Student: What can an antibody grip on a helical surface where arginines sit among small, greasy side chains? Our target is a metal-sensitive transcriptional regulator from candidate-phyla bacteria.

Target sequence: MAKATPTKSGHKHERKKGSLAAFPEVKRAVQRRMRTVVGHIQAIERMIEEERYCVEILKQIAAVQAQLSNISHELTKSHMKGCLTGEIHAGRGEEAIEELAEILKYLR

Starting antibody Fv, numbered sequentially along each chain: VH: QVQLQQSGAELMKPGASVKISCKATGYTFTKDYIEWVKQRPGHGLEWIGEIDPESGDTHYNEKFKGKATFTADKSSNTAYMQLSSLTSEDSAVYYCARVNLMSPDSTFYWGQGTSVTVSS VL: DIKMTQSPSSMYASLGERVTITCKASQDINFLINWFQQKPGKSPKTLIYRGTFLADGVPSRFSGSGSGQDYSLTISSLEYEDMGIYYCLQFGPYPFTFGSGTKLEIK

Co-folded model of the target and the binder:
């Protein structure tokens, strides 16, 4: 059951928040990298429209895939830091491990 | 038609602070980043950092943390860089440049540069 | 930090000659590289963006190539107006880093 759990010392509506709120420099870096990928995808679309050589287009696609993988790794690393540290401190390490196992389904 | 107009040359004393402006004309701030770059004779170009003027988000080259501070004023389409505790090593030409990373062209559009001279 | 190793640091070439300037990144930068030309007393001007795309208004004698860590700027037939200093910039991982520059002189 996913629920907001109030803290012992104060009432807060706790929902599952991404680690980005705890790591603002990670949020900024991931957002900037994603914006770069958006522009890159549009450049590839332009190459296709111009009928550029297939191998050159494939190289650009591979570069986009690498950048998306980098973003995924950064998000996962940030979540591990936020989740793992907080859950271990709170005695909920098993729950953190289960969530990480779930996340592994999305890493390629 | 898009232009970045920087403030004029500055002659400064060691230990002072200077604030350089970079005004965008011909467009309003959007998802562009404003990049700040230092050029000293014999040292080429160094990236100082960037600001997203819409959100105020910044990222600094570690070398310039504590030296440079970026701000932006959306109402005037102006970005600012403050340099603190000036030394002779801060004497340089400083550029702002804009880039729209979400455009297929990630072309930098450069301001004219601001010369800062720190007299010892 | 990604080191951008640009070579040569300076060169002399004749009119009409093919000129190639290279930048090698210390890691894969995924085409996140721009090339700039700076003439004396002027701001840099973008020639090539994202490794291989010609910026608007730049003559077609300029081209960019490469992949991964290795990128090149080529001038197919050198003209007088091409004198200046050329820089590469990687804009992928922070901090962004420039190559050290290549001074191109005629004759």
């Amino acid at each position: 059951m996913a629920k907001a759990t109030p803290t012992k010392s104060g009432h807060k509506h706790e929902r599952k928040k991404g680690s980005l709120a705890a790591f603002p420099e990670v949020k900024r870096a991931v957002q900037r990298r994603m914006r770069t990928v958006v522009g890159h995808i549009q450049a590839i679309e332009r190459m296709i429209e111009e009928e550029r050589y297939c191998v050159e287009i494939l190289k650009q696609i591979a570069a986009v895939q690498a950048q998306l993988s980098n973003i995924s790794h950064e998000l996962t690393k940030s979540h591990m830091k936020g989740c793992l540290t907080g859950e271990i401190h709170a005695g909920r390490g098993e729950e953190a491990i289960e969530e990480l196992a779930e996340i592994l389904k999305y890493l390629r | 038609q898009v232009q970045l107009q920087q403030s004029g040359a500055e002659l400064m004393k060691p230990g002072a602070s200077v604030k350089i402006s970079c005004k965008a004309t011909g467009y309003t701030f959007t998802k562009d980043y404003i990049e700040w770059v230092k050029q000293r004779p014999g040292h080429g170009l160094e990236w100082i950092g960037e600001i997203d003027p819409e959100s105020g988000d910044t990222h600094y080259n570690e070398k310039f943390k504590g030296k440079a501070t970026f701000t932006a004023d959306k109402s005037s389409n102006t970005a600012y860089m403050q340099l603190s505790s000036l030394t002779s090593e801060d004497s340089a030409v400083y550029y702002c440049a804009r880039v729209n990373l979400m455009s297929p062209d990630s072309t930098f559009y450069w301001g004219q540069g601001t010369s800062v001279t720190v007299s010892s | 930090d990604i080191k951008m190793t640009q070579s040569p640091s300076s060169m002399y070439a004749s009119l009409g000659e093919r000129v190639t300037i290279t930048c090698k990144a210390s890691q894969d930068i995924n085409f996140l590289i721009n090339w700039f030309q700076q003439k004396p007393g002027k701001s840099p001007k973008t020639l090539i963006y994202r490794g291989t795309f010609l910026a608007d208004g730049v003559p077609s004698r300029f081209s960019g190539s490469g992949s991964g860590q290795d990128y090149s700027l080529t001038i197919s037939s050198l003209e007088y107006e091409d004198m200046g200093i050329y820089y590469c910039l990687q804009f992928g991982p922070y901090p962004f880093t420039f190559g050290s520059g290549t001074k191109l002189e005629i004759k």

Tutor: Arginine offers a charged tip for pairing and a hydrocarbon stem for packing. All structures and binding effects here are computed, not measured. Each round is built on, and compared with, the best design so far.

Student: In light-chain CDR3, phenylalanine 91 to tyrosine comes with phenylalanine 96 to leucine. Phe91 grazes target Arg32 and Thr36; Phe96 rests against Arg32. True or false: affinity rises?

Tutor: True, as predicted, and both substitutions carry forward. Leu96 only brushes Arg32, while the backbones of Tyr91 and light-chain Gly92 hydrogen-bond to it. Light-chain Arg50 loses its bond to the target's Thr36 backbone. The pair may let Arg32 settle against the loop.

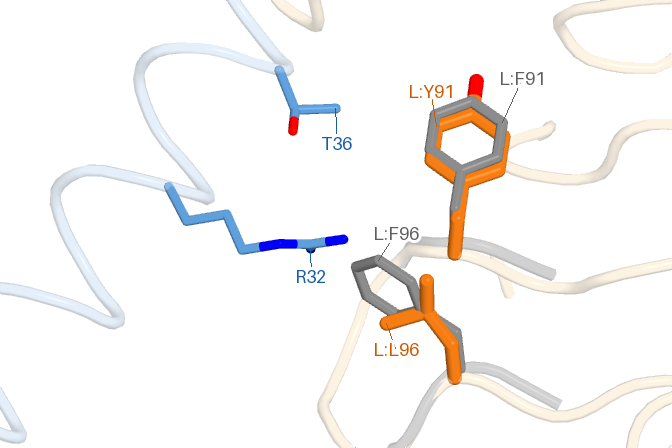
Light-chain phenylalanine 91 to tyrosine and phenylalanine 96 to leucine near target Arg32 and Thr36, with old side chains gray, new ones orange and the target blue. Each close-up shows one of several predicted models, with close polar atoms joined by dashes; only those that persist from model to model count as bonds in the text.

Student: What is the impact of heavy-chain aspartate 105 to valine with light-chain tyrosine 94 to phenylalanine? Asp105 salt-bridges target Arg46; Tyr94 packs against Arg32.

Tutor: Predicted binding is essentially unaffected. Phe94 keeps the packing, but the bridge and light-chain Gly92's bond disappear. That bridge and the hydroxyl seem dispensable.

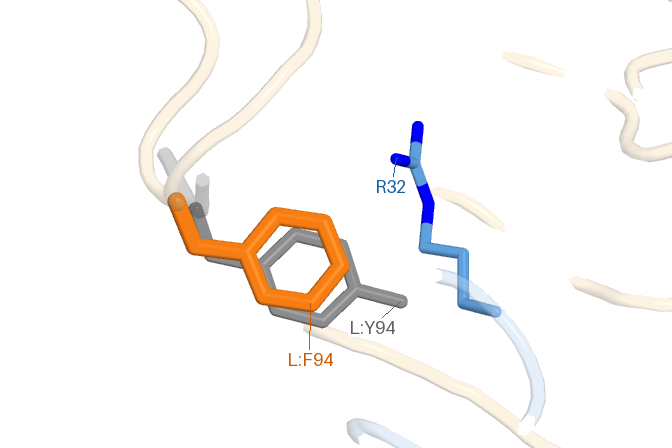
Light-chain tyrosine 94 to phenylalanine beside target Arg32.

Student: Better, worse or tie: heavy-chain methionine 102 to serine with light-chain asparagine 30 to tyrosine? Met102 touches target Arg35 and Val38, its backbone bonding Gln42; Asn30 touches Ala63 and Gln67.

Tutor: A predicted tie. Ser102 trades its packing for a bond to Arg35's backbone. Tyr30 adds Ala66, while light-chain Leu32 loses Gln67. Gains and losses may cancel.

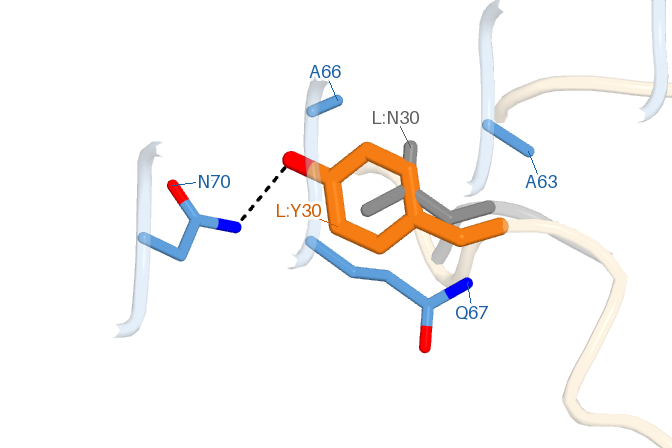
Light-chain asparagine 30 to tyrosine near target Ala63, Ala66 and Gln67.

Student: Is heavy-chain leucine 101 to tyrosine with light-chain tyrosine 91 to glutamine harmful? Leu101 lies against target Arg32 and Arg35; Tyr91's backbone bonds Arg32.

Tutor: Yes, predicted binding falls. Those contacts survive, but heavy-chain Glu50 stops packing against Arg32. Either substitution might distort the fit around that arginine.

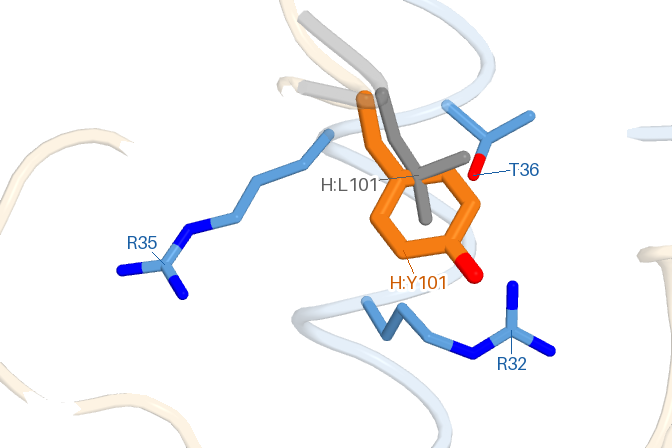
Heavy-chain leucine 101 to tyrosine near target Arg32, Arg35 and Thr36.

Student: Should we adopt heavy-chain threonine 107 to serine with light-chain leucine 32 to valine? Thr107 has no lasting target contact; Leu32 touches Thr36 and Gln67.

Tutor: Yes; predicted binding improves, so both carry forward. Ser107 stays off the target, and Val32 touches only Thr36. Light-chain Asn30's backbone now bonds Gln67, and light-chain Arg50 regains Thr36's backbone. The shorter valine may allow a closer approach, though Ser107 could contribute indirectly.

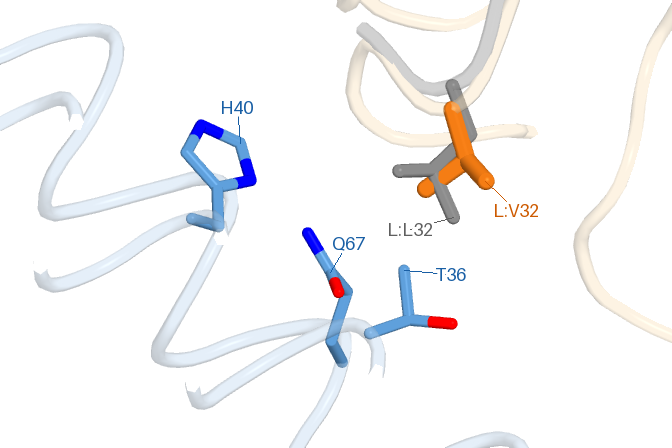
Light-chain leucine 32 to valine near target Thr36, His40 and Gln67.

Student: How does light-chain asparagine 30 to aspartate look with light-chain tyrosine 94 to proline? Asn30 contacts target Ala63 and Gln67; Tyr94 contacts Ala29 and Arg32.

Tutor: Unremarkable, with predicted binding unchanged. The Gln67 bond and Ala29 contact go, suggesting neither is essential.

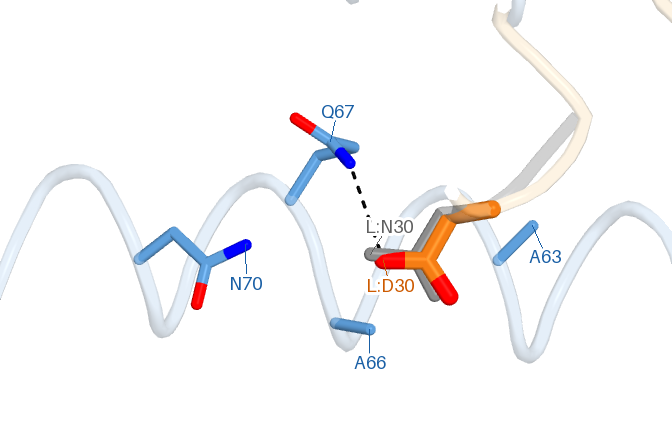
Light-chain asparagine 30 to aspartate near target Ala63 and Gln67.

Student: Heavy-chain glutamate 50 to lysine comes with heavy-chain methionine 102 to isoleucine. Glu50, in CDR2, salt-bridges target Arg32; Met102 touches Arg35, Val38 and Gln42. True or false: affinity rises?

Tutor: False; predicted affinity drops sharply. Ile102 preserves methionine's contacts, but Lys50 finds no stable partner. Positive charge beside Arg32 is the likely cause, and a new bridge from heavy-chain Asp57 to target Arg28 cannot compensate.

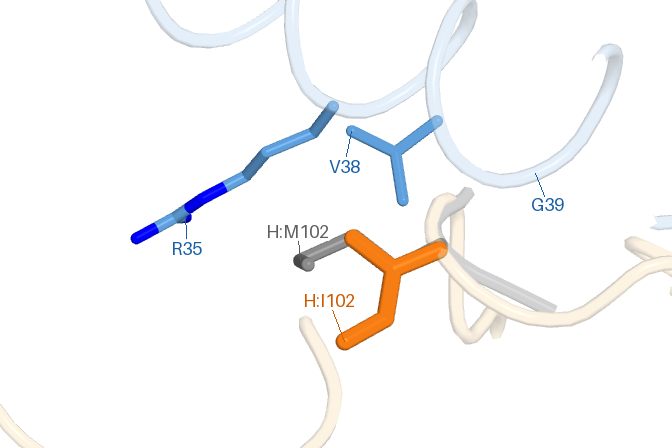
Heavy-chain methionine 102 to isoleucine near target Arg35, Val38 and Gly39.

Student: What follows from heavy-chain serine 103 to glutamate with light-chain arginine 50 to aspartate? Ser103 skims target Gly39; Arg50 bonds Thr36's backbone and lies across Gly39 and His40.

Tutor: Predicted binding decreases greatly, and the complex is too uncertain to read contacts from. Aspartate lacks arginine's reach and hydrogen-bond donors, and two acids near Gly39 may repel each other, but that is conjecture.

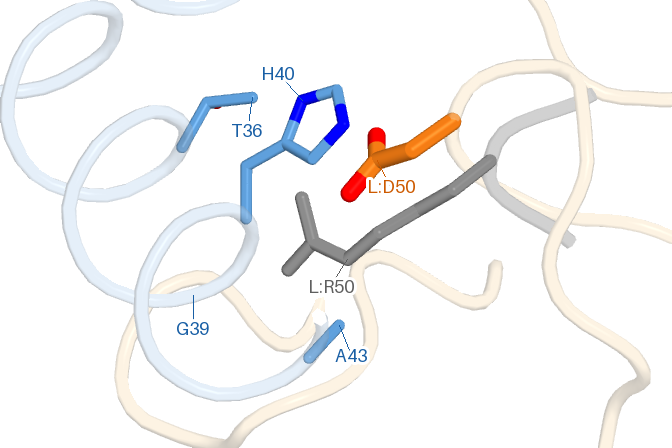
Light-chain arginine 50 to aspartate near target Thr36, Gly39 and His40.

Student: How would you tag light-chain phenylalanine 31 to methionine with light-chain glycine 51 to alanine? Phe31 covers target Lys59, Gln60 and Ala63; Gly51 has no regular partner.

Tutor: A computed tie. Met31 covers the same patch, Ala51 stays clear, and light-chain Thr52 and Phe53 reach Gln60. The patch apparently needs no aromatic ring.

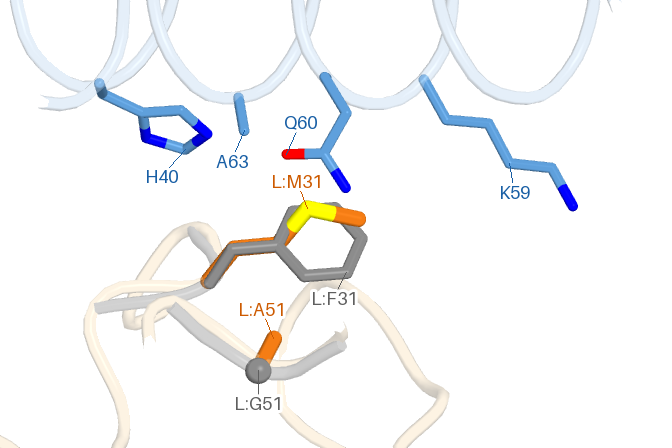
Light-chain phenylalanine 31 to methionine and glycine 51 to alanine near target Lys59, Gln60 and Ala63.

Student: Would heavy-chain glutamate 50 to asparagine with light-chain phenylalanine 31 to tyrosine do harm? These residues hold the bridge to target Arg32 and the patch around Gln60, respectively.

Tutor: No, the prediction is neutral. Asn50 hardly reaches Arg32, Tyr31 adds His40, and heavy-chain Asp57 bridges target Lys27. Those gains may compensate, or removing the charge may simply cost less than reversing it.

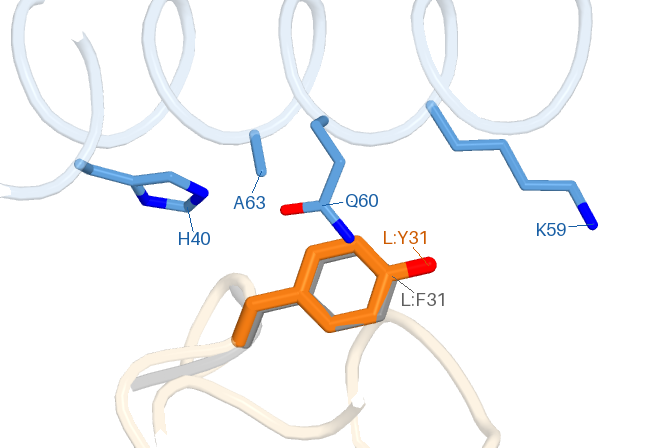
Light-chain phenylalanine 31 to tyrosine near target His40, Lys59, Gln60 and Ala63.

Student: Should we take light-chain asparagine 30 to tyrosine with light-chain tyrosine 94 to histidine? The old residues meet target Ala63 and Gln67, and Ala29 and Arg32, respectively.

Tutor: Optional; predicted binding holds level. Tyr30 bonds target Asn70 and His94 bonds Arg32, but the Gln67 bond and Ala29 contact vanish. New hydrogen bonds may only replace those made with water.

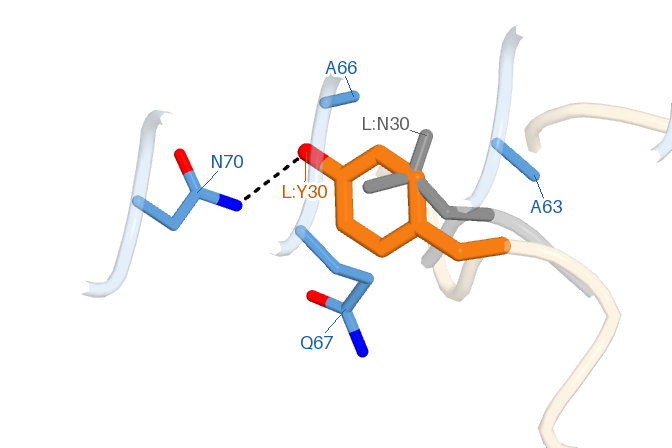
Light-chain asparagine 30 to tyrosine near target Ala66, Gln67 and Asn70.

Student: How about light-chain asparagine 30 to glutamine with light-chain phenylalanine 31 to methionine? Together, these CDR1 residues touch target Lys59, Gln60, Ala63 and Gln67.

Tutor: Predicted binding barely moves. Gln30 keeps the Gln67 bond and reaches Asn70, while Met31 loses Lys59. This edge seems to accept several arrangements.

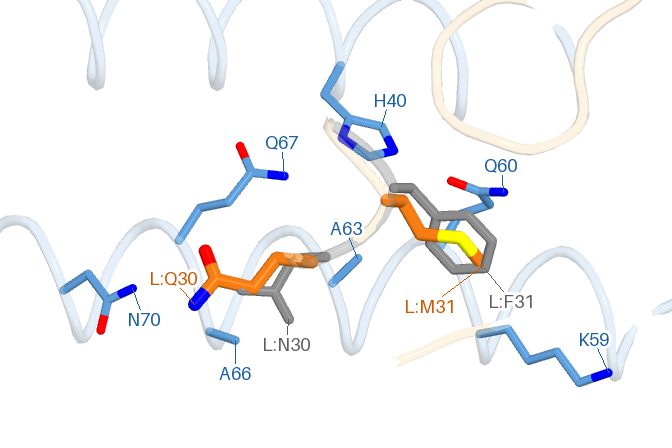
Light-chain asparagine 30 to glutamine and phenylalanine 31 to methionine near target Gln60, Ala63, Gln67 and Asn70.

Student: True or false: heavy-chain serine 103 to isoleucine with light-chain asparagine 30 to serine boosts affinity? Ser103 grazes target Gly39; Asn30 touches Ala63 and bonds Gln67.

Tutor: False; predicted affinity stays level. Ser30 keeps the packing without the bond. Ile103 merely brushes Gly39 and Gln42, probably burying little.

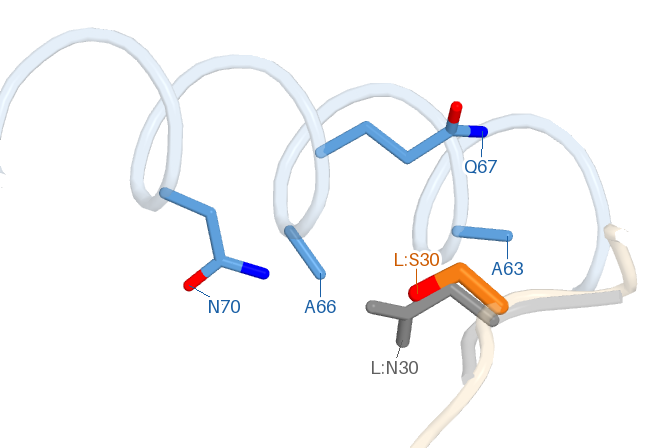
Light-chain asparagine 30 to serine near target Ala63 and Gln67.

Student: In heavy-chain CDR3, what do leucine 101 to alanine and proline 104 to lysine do? Leu101 packs against target Arg32 and Arg35; Pro104 against Gln42, Ala43 and Arg46.

Tutor: Predicted binding weakens severely. Ala101 loses contact, Lys104 only grazes Arg46, and heavy-chain Met102's bond to Gln42 breaks. Lost packing, a looser loop and repulsion from Arg46 could all contribute.

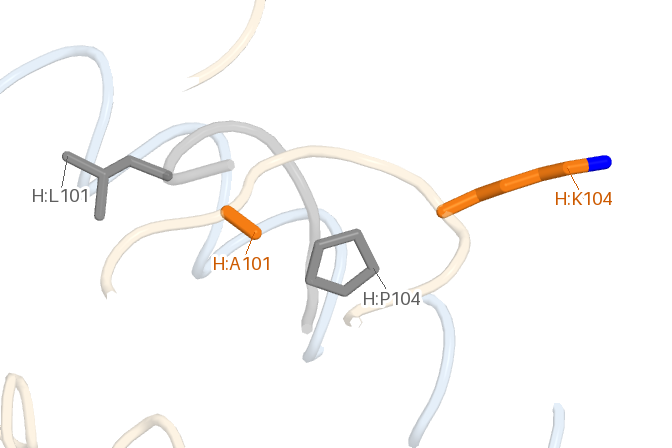
Heavy-chain leucine 101 to alanine and proline 104 to lysine, with the old binder laid onto the new pose and no target residue close enough to draw.

Student: Better, worse or tie: light-chain asparagine 30 to proline with light-chain tyrosine 94 to proline? Asn30 meets target Ala63 and Gln67; Tyr94 meets Ala29 and Arg32.

Tutor: Worse, by prediction. Pro30 keeps its contacts and adds Ala66, while Pro94 loses Ala29 as before, so contacts explain little. Pro94 was tolerated alongside Asp30, which points to Pro30, perhaps through backbone strain.

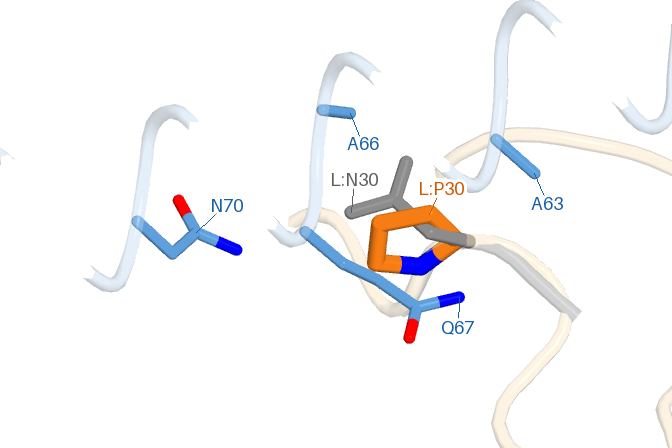
Light-chain asparagine 30 to proline near target Ala63, Ala66 and Gln67.

Student: Is heavy-chain tyrosine 33 to leucine with light-chain tyrosine 91 to glutamine harmful? Tyr33, in CDR1, packs against target Arg32 and Arg35 and bonds Arg35; Tyr91's backbone bonds Arg32.

Tutor: Yes, predicted binding declines. Gln91 keeps its bond, but Leu33 only skims the arginines, probably missing tyrosine's flat ring and hydroxyl. Gln91 appears in both losing pairs that change Tyr91, so it may share the blame.

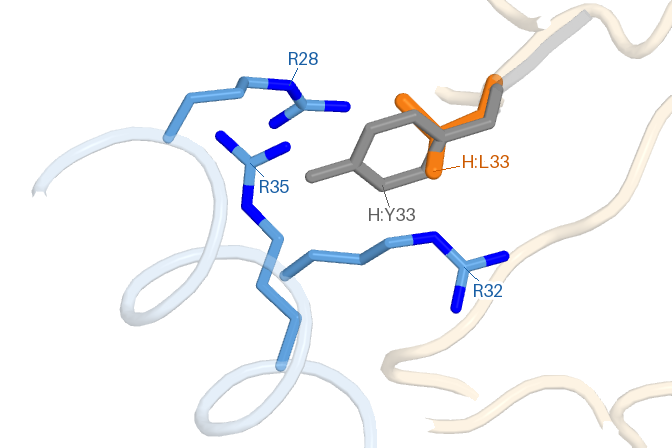
Heavy-chain tyrosine 33 to leucine near target Arg28, Arg32 and Arg35.

Student: Which design is best overall?

Tutor: The one with light-chain Val32, Tyr91 and Leu96 and heavy-chain Ser107. It is predicted to bind far better than the start, with a confidently modelled interface.

Final sequence: VH: QVQLQQSGAELMKPGASVKISCKATGYTFTKDYIEWVKQRPGHGLEWIGEIDPESGDTHYNEKFKGKATFTADKSSNTAYMQLSSLTSEDSAVYYCARVNLMSPDSSFYWGQGTSVTVSS VL: DIKMTQSPSSMYASLGERVTITCKASQDINFVINWFQQKPGKSPKTLIYRGTFLADGVPSRFSGSGSGQDYSLTISSLEYEDMGIYYCLQYGPYPLTFGSGTKLEIK

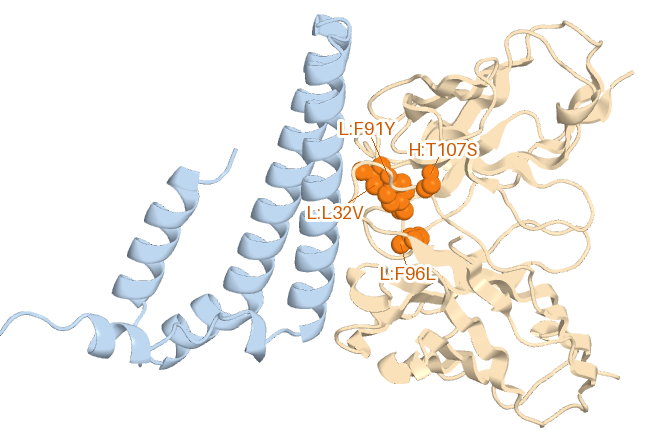
The final complex, target pale blue and binder pale orange, with side chains that differ from the start as orange spheres.

Student: So what does this target want?

Tutor: The predictions favor enclosing target Arg32 and Arg35. Heavy-chain Glu35 and Glu50 pair with Arg32, and Asp52 with Arg35. Heavy-chain Tyr33 and Leu101 supply a ring and a greasy side chain to pack against both, while the backbones of light-chain Tyr91 and Gly92 bond Arg32.

Further along, they favor compact light-chain Val32 at target Thr36, long light-chain Arg50 across Gly39 and His40, and heavy-chain Pro104 against Ala43. Light-chain 30, 31 and 94 and heavy-chain 102 tolerate variety, with no predicted gain.

They disfavor lysine facing the target's arginines, added acids near Gly39, shrinking heavy-chain 33 or 101, and light-chain Pro30 or Gln91. Each was tried alongside another substitution, so these individual warnings remain inferences.